# Mutating a nanobody against muconolactone delta-isomerase

The target is muconolactone delta-isomerase from Kribbella sp. VKM Ac-2566: MKFLAVVSPRAGVGLAELAPLRRAEADYVWSHYVTGVVREFYHRTDKLGAVLILEIDDAQTGHRVLDGLPMLQAGLLTYELLSLAPFTLIADLFGDDAEAEA

The starting binder is a nanobody (VHH): DVQLVESGGGLVQAGGSLGLSCAASGTIPSMYTMGWYRQAPGKQREMVATSTSGVPGFYADSAKGRFTISRDNAKNTVYLQMNSLKPEDTAVYYCNYFASGPGGRVLDYWGQGTQVTVSS

Structure prediction before any mutation:
Amino acid sequence: MKFLAVVSPRAGVGLAELAPLRRAEADYVWSHYVTGVVREFYHRTDKLGAVLILEIDDAQTGHRVLDGLPMLQAGLLTYELLSLAPFTLIADLFGDDAEAEA
Amino acid sequence: DVQLVESGGGLVQAGGSLGLSCAASGTIPSMYTMGWYRQAPGKQREMVATSTSGVPGFYADSAKGRFTISRDNAKNTVYLQMNSLKPEDTAVYYCNYFASGPGGRVLDYWGQGTQVTVSS
């Protein structure tokens, strides 16, 4: 299943507080990317924060992965975890599911 | 695979101290989270403290200020120092290892548990 993680610094936390943990955070995210648990990772351009796309079995596993983030373990971050499903309205463009049966 | 060997535990008087250790062996990635959970009689298993490689530990509210998690990364061993113990800390303490594994798997291993008993 896919999950969206929206990761934000806690109030009063900026780049100076995050800087000592940048390498550890990158190593952590990379270790999960190489295994396929993290599929995509982004920084936000509108404010300080990150977005991760997770490929995991359930939300509990998602919390276990995110709670292990070095910056979160240091009390510097918070996150939202949203479960995702396919955008099924696209199927309306094709009239039925005959292609899935083929 | 990863094997966990827990040690420590036992009987201690209220106000006393006790140390736990857990060594992970086998194929160990560079990044993993290890920690301690506990289960008291008639209660659900709960997190006590966890540590991801190279960072400070994360603690349950009940453990803050009394318990300290530390790591020896060279030995893949995590330690839990428990101070100012109370009868309510009586539980089976389980070591946990959590990481990503090959083929997109999540690796979630548990130790056998060690009894901690705090007498009043």

The site is mostly helical. The binder's CDR1 loop lies against target D27, Y28 and S31, while CDR2 gathers around target Q73. CDR3 spans target H32, T35, T61, R64 and V65. Numbering runs sequentially along each chain and follows no antibody scheme.

All structures here are modeled, so every effect on binding is a prediction, not a measurement. Each variant is compared with its parent, the best design up to that point.

## P56→F + N96→D

Binder P56, in CDR2, only grazes target Q73, and N96, in CDR3, hydrogen-bonds to target R64. With both mutated, computed binding goes up sharply, and the variant becomes the parent.

F56 rests against target L21, Q73 and A74, while D96 forms a salt bridge with R64. Binder F58 also gains contact with target D67 and L72. Added nonpolar contact and charge pairing are both plausible causes, but their shares cannot be separated.

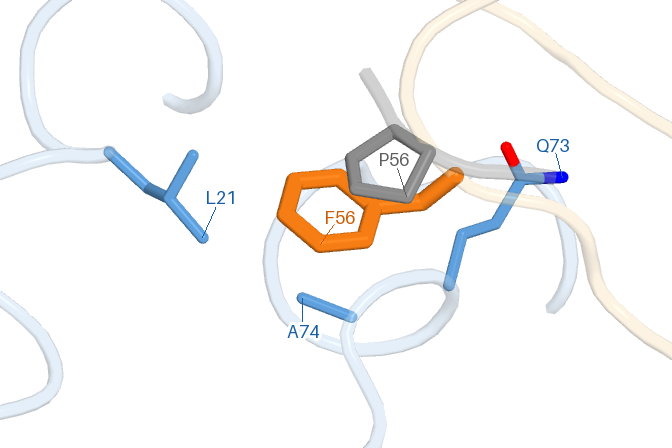
P56→F beside target L21, Q73 and A74, with the old side chain gray, the new one orange and target residues blue. The close-ups each come from a single predicted structure, whose polar contacts are dashed; some don't hold up in repeat predictions, and the text doesn't count them.

## S53→K + F98→Y

Binder S53, in CDR2, brushes target Q73, and F98, in CDR3, lies against target R64 and V65. This variant scores below the parent.

K53 finds no steady partner. The Y98 hydroxyl bonds to target H32, while binder S100 loses its own bond to that histidine. The two may compete, although the lysine could also be responsible.

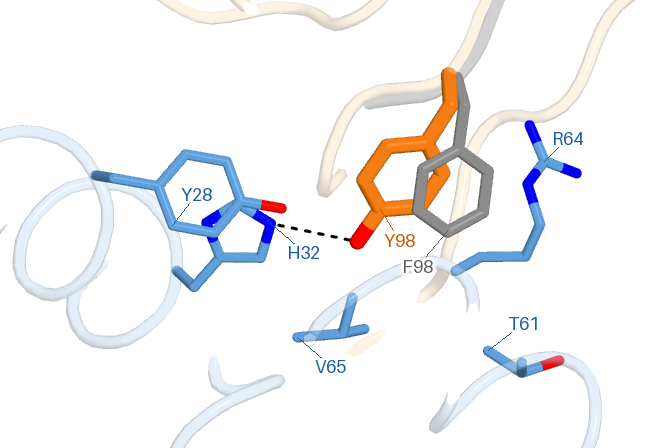
F98→Y among target H32, R64 and V65.

## G57→Y

In CDR2, binder G57 makes only marginal contact with target Q73. Tyrosine here brings a large predicted loss.

Y57 touches Q73 just as lightly, so the contacts do not explain the result. The loop may need a backbone shape that glycine adopts more easily than other residues.

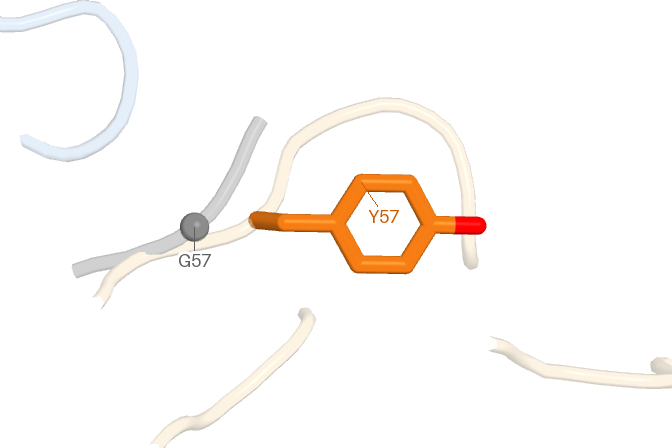
G57→Y, with no target residue near enough to be drawn.

## T33→M + F98→E

Binder T33, in CDR1, lightly touches target Y28, G68 and Q73, while the F98 ring covers target R64 and V65. Predicted affinity decreases steeply.

The variant has no reliable modeled pose. Glutamate might seem a natural partner for R64, but it gives up a broad nonpolar surface, and methionine may crowd the interface.

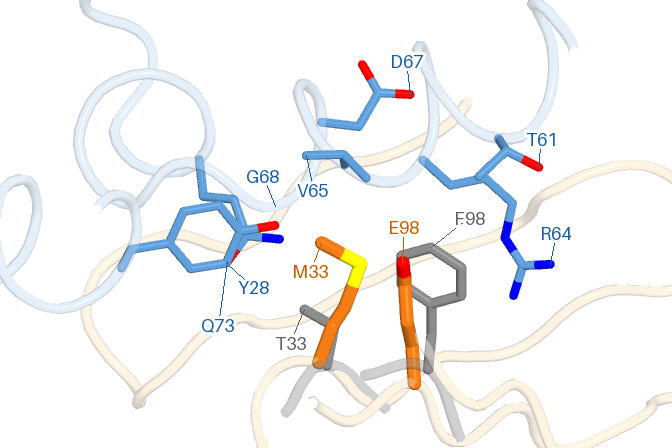
T33→M + F98→E laid onto the parent's pose, near target Y28, R64, V65 and Q73.

## T52→V + G103→A

Binder T52, in CDR2, sits against target Y28 and hydrogen-bonds to the backbone of target G68, while its own backbone bonds to target Q73. G103, in CDR3, skims target T35. The pair scores far below the parent.

Its placement on the target is uncertain. Valine resembles threonine in shape but lacks the hydroxyl, so losing the G68 bond is a likely cost. Alanine may also constrain CDR3.

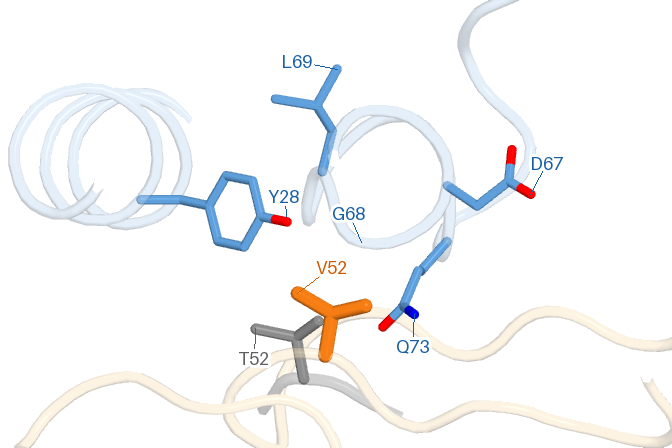
T52→V superimposed on the parent's pose, beside target Y28, G68 and Q73.

## D96→P + D108→Q

Both of these CDR3 aspartates form salt bridges with target R64. Computed binding goes down markedly when they are replaced.

No dependable pose emerges. Neither new residue offers the arginine a negative charge, and proline could also distort the strand leading into CDR3.

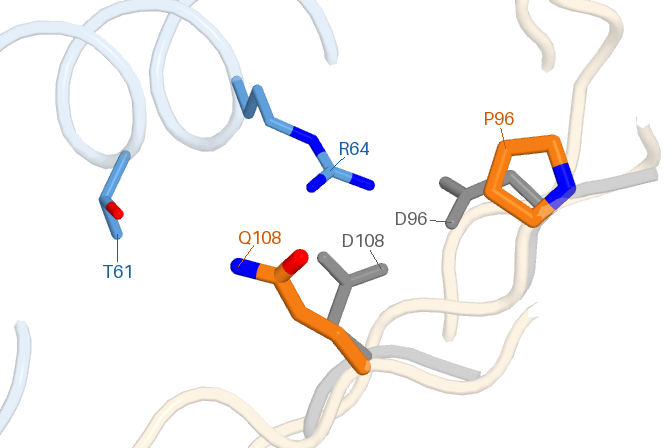
D96→P + D108→Q laid onto the parent's pose, with target T61 and R64.

## G57→S + G104→I

Binder G57 grazes target Q73, and G104, in CDR3, shares a backbone-to-backbone hydrogen bond with target T35. The result is a large predicted loss.

The complex cannot be modeled with confidence. Either mutation may restrict a loop that relies on glycine's flexibility, as G57→Y already suggests for CDR2.

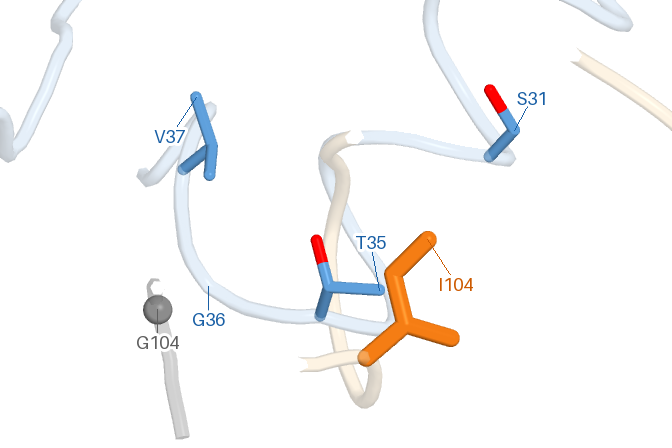
G104→I overlaid on the parent's pose, near target T35, G36 and V37.

## T50→H + G104→T

Binder T50, in CDR2, hydrogen-bonds to target Q73, while G104 pairs with the backbone of target T35. Predicted affinity decreases greatly.

The pose is too uncertain to read. Histidine may be too bulky beside Q73. Threonine, like isoleucine, branches close to the backbone and may disfavor the turn at position 104, though neither is tested alone.

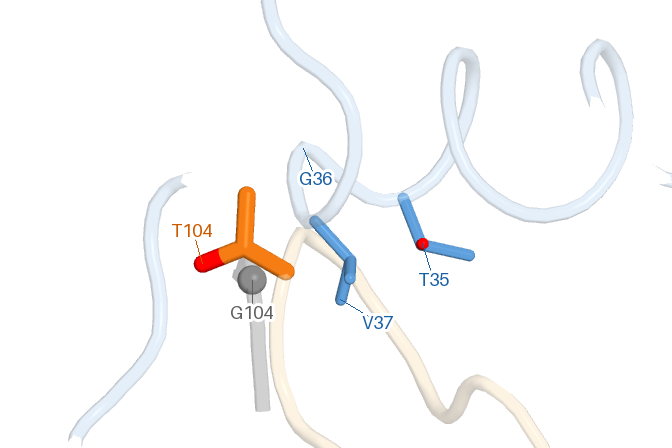
G104→T laid onto the parent's pose, beside target T35, G36 and V37.

## F56→A + S100→V

Binder F56 contacts target L21, Q73 and A74. S100, in CDR3, hydrogen-bonds to target H32, T35 and the S31 backbone, and touches V37. Computed binding stays about level, and the parent is kept.

A56 reaches only target A74. V100 lies against H32 and V37 without serine's hydrogen bonds, and binder G103 gains a backbone bond to target T35. Either the changes offset each other, or the ring and hydroxyl matter less than their contacts suggest.

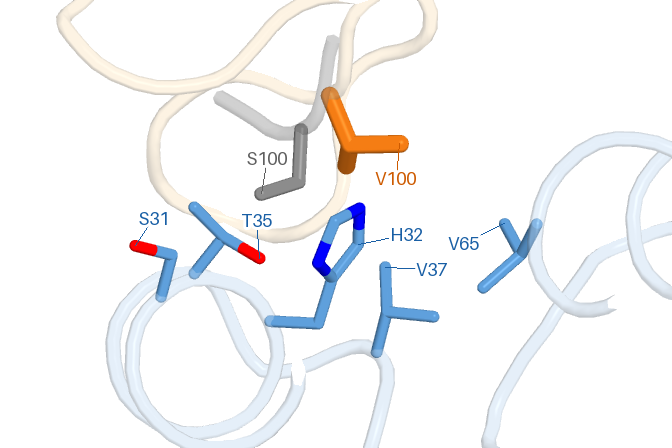
S100→V among target S31, H32, T35 and V37.

## G57→V + F58→L

Binder G57 barely reaches target Q73, whereas its CDR2 neighbor F58 lies across target D67, L72 and Q73. Mutating both gives a heavy predicted loss.

No trustworthy pose is found. A need for glycine at 57 would fit all three replacements there, so the result says little about leucine at 58.

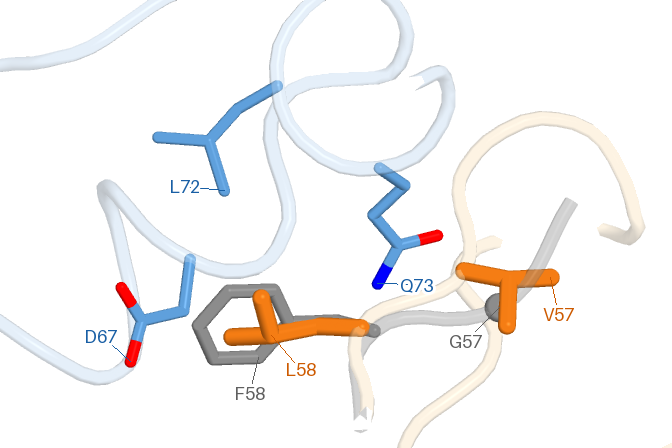
G57→V + F58→L superimposed on the parent's pose, with target D67, L72 and Q73.

## F58→K

Lysine replaces the binder ring that contacts target D67, L72 and Q73. Predicted affinity increases, and K58 joins F56 and D96 in the new parent.

K58 keeps only the contact with D67, whose negative charge probably suits lysine better than phenylalanine. Elsewhere, the backbones of binder T50 and G103 gain hydrogen bonds to target Q73 and T35, respectively, while binder V106 leaves target T61. A side chain can thus touch less of the target and still be favored.

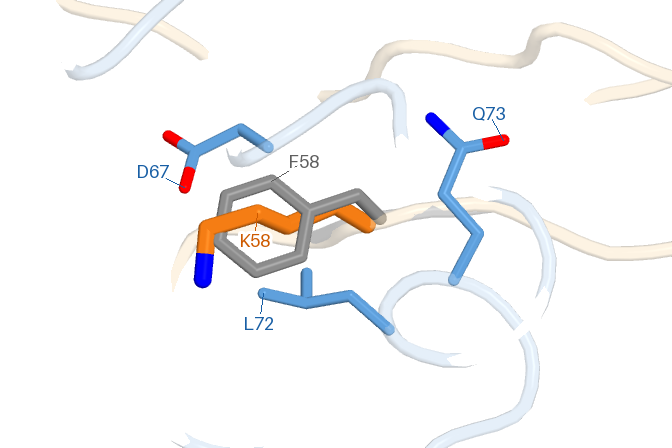
F58→K beside target D67, L72 and Q73.

## M31→N + K58→Y

Binder M31, in CDR1, nestles against target D27, Y28 and S31, and K58 meets target D67. Computed binding goes down.

N31 retains only S31. Y58 recovers the contacts phenylalanine had, but the backbone bonds gained by binder T50 and G103 disappear. Reduced packing at 31 and the missing charge at 58 may both contribute.

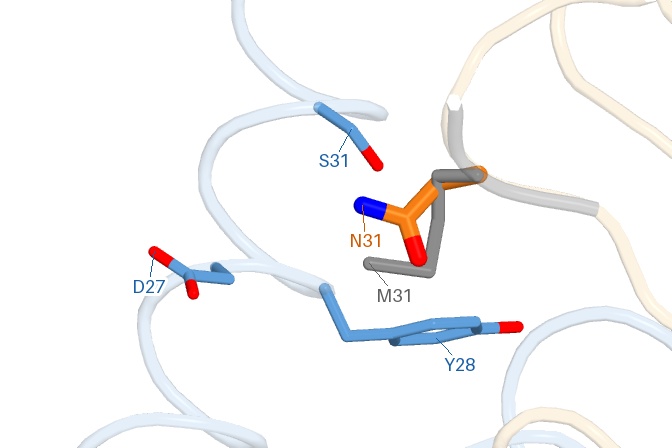
M31→N next to target D27, Y28 and S31.

## M31→Y + S100→Y

Binder M31 lies along target D27, Y28 and S31, while S100 fits among target H32, T35 and V37. With tyrosine at both positions, the variant scores far below the parent.

It has no well-defined pose. Since valine appears tolerated at 100, excess bulk at one or both positions is a likelier cause than the loss of serine's hydrogen bonds.

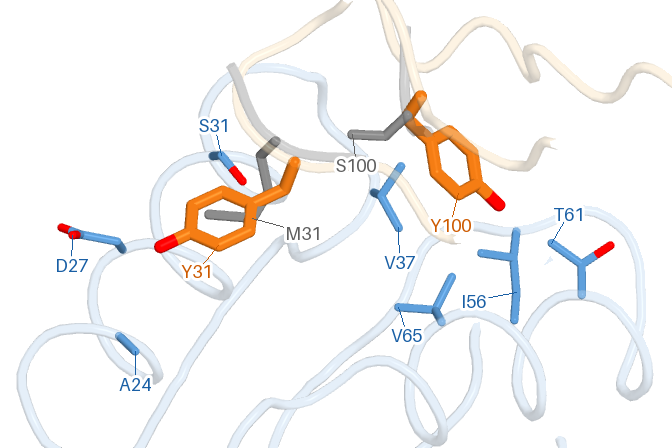
M31→Y + S100→Y near target D27, S31, V37 and V65.

## S51→Y + K58→N

In CDR2, binder S51 brushes target Q73 and K58 rests on target D67. A large predicted loss follows.

The model gives no firm placement. Asparagine removes the positive charge near D67, and tyrosine may disturb binder T50 and T52, which both bond to target Q73.

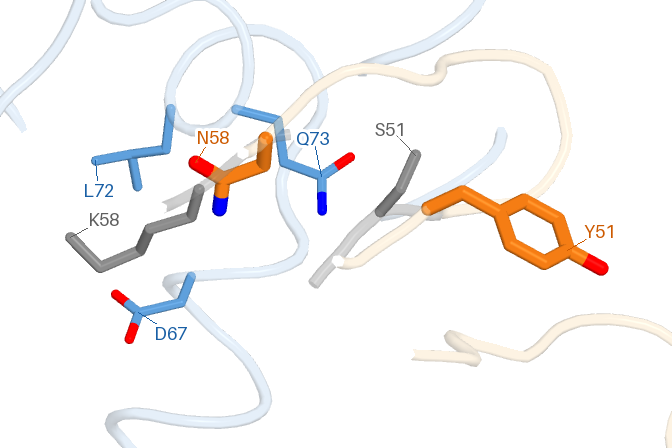
S51→Y + K58→N with target D67, L72 and Q73.

## F98→Y + G101→N

Binder F98 covers target R64 and V65, and G101, also in CDR3, skims target T35. Predicted affinity decreases sharply.

N101 remains peripheral. Y98 again bonds to target H32, while binder S100 loses its H32 bond and its contact with target V37. Both Y98 variants fare worse, which casts suspicion on the added hydroxyl without isolating it. The lost bond is probably not the whole reason, because the V100 variant also lacks it.

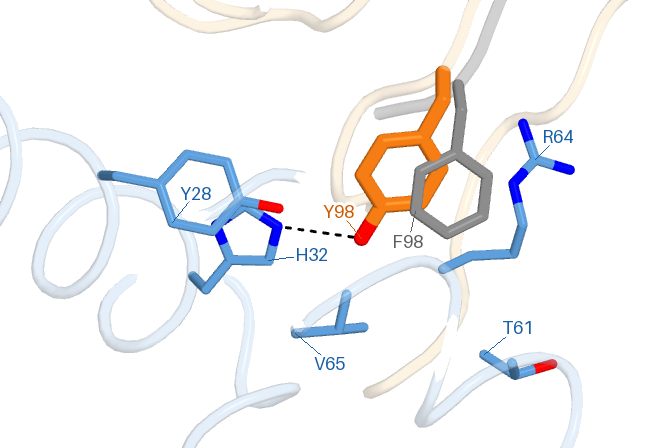
F98→Y with target Y28, H32, R64 and V65.

## S51→D + F56→M

Binder S51 lightly touches target Q73, and F56 sits against Q73 and A74. Here computed binding goes down steeply.

M56 preserves the ring's contacts, but binder K58 shifts from target D67 to Q73, and binder T50 and T52 each lose a hydrogen bond to Q73. As alanine appears tolerated at 56, the likelier cause is that aspartate at 51 unsettles CDR2.

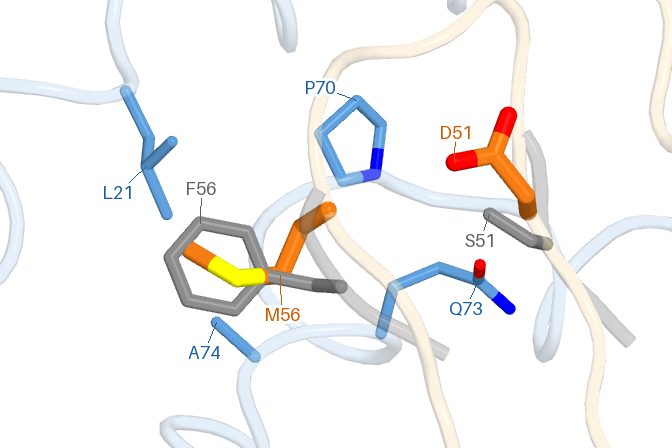
S51→D + F56→M near target L21, P70, Q73 and A74.

## G101→I + D108→Q

Binder G101 grazes target T35, and D108 forms a salt bridge with target R64. The pair yields a predicted gain, and both mutations are kept.

Q108 holds R64 through a hydrogen bond, while I101 still scarcely meets T35. Binder V106 regains target T61, although binder T52 loses a bond to Q73 and S100 sits less closely against H32. These contacts do not clearly explain the gain; isoleucine may favor a useful loop shape. The result also suggests that the earlier loss with D96→P + D108→Q arises from the proline or from removing both charges.

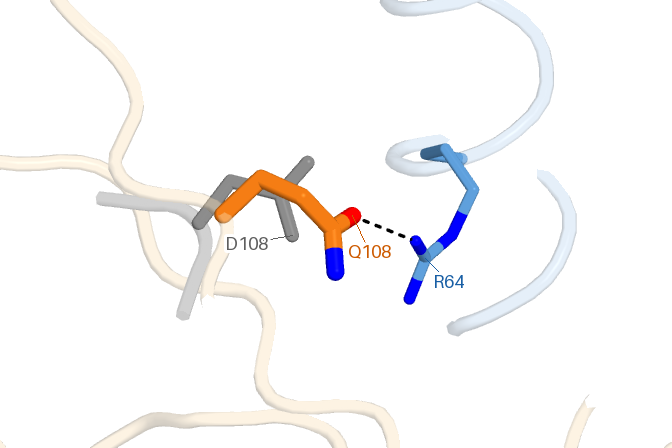
D108→Q beside target R64.

## The resulting design

The best design overall carries P56→F + F58→K + N96→D + G101→I + D108→Q: DVQLVESGGGLVQAGGSLGLSCAASGTIPSMYTMGWYRQAPGKQREMVATSTSGVFGKYADSAKGRFTISRDNAKNTVYLQMNSLKPEDTAVYYCDYFASIPGGRVLQYWGQGTQVTVSS

Its predicted binding is far above that of the start. The interface is modeled with confidence and includes a salt bridge between binder K58 and target D67.

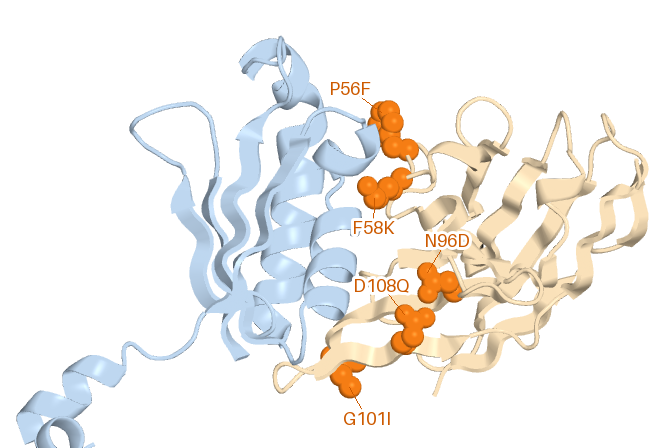
The final complex, with the target pale blue, the binder pale orange and side chains that differ from the start as orange spheres.

## What the target wants from a binder

The predictions favor complementary charges along one target helix, with aspartate at binder 96 facing R64 and lysine at binder 58 facing D67. Only the lysine's benefit is shown by a single mutation. With D96 present, neutral glutamine at 108 can serve as the arginine's other partner.

Nonpolar contact comes from binder M31 against target Y28 and its neighbors, F98 over R64 and V65, V106 on T61, and F56 by Q73 and A74, though a ring at 56 may be dispensable. Small binder residues supply hydrogen bonds: T50 and T52 around target Q73 and G68, S100 at H32 and T35, and the G103 and G104 backbones at T35.

The predictions argue most directly against replacing binder G57. Evidence from paired mutations also discourages tyrosine or aspartate at 51, tyrosine or glutamate at 98, proline at 96, branched residues at 104, large rings at 31 and 100, and giving up T50 or T52. Even a position that hardly touches this target deserves care, because it may shape the loop that does.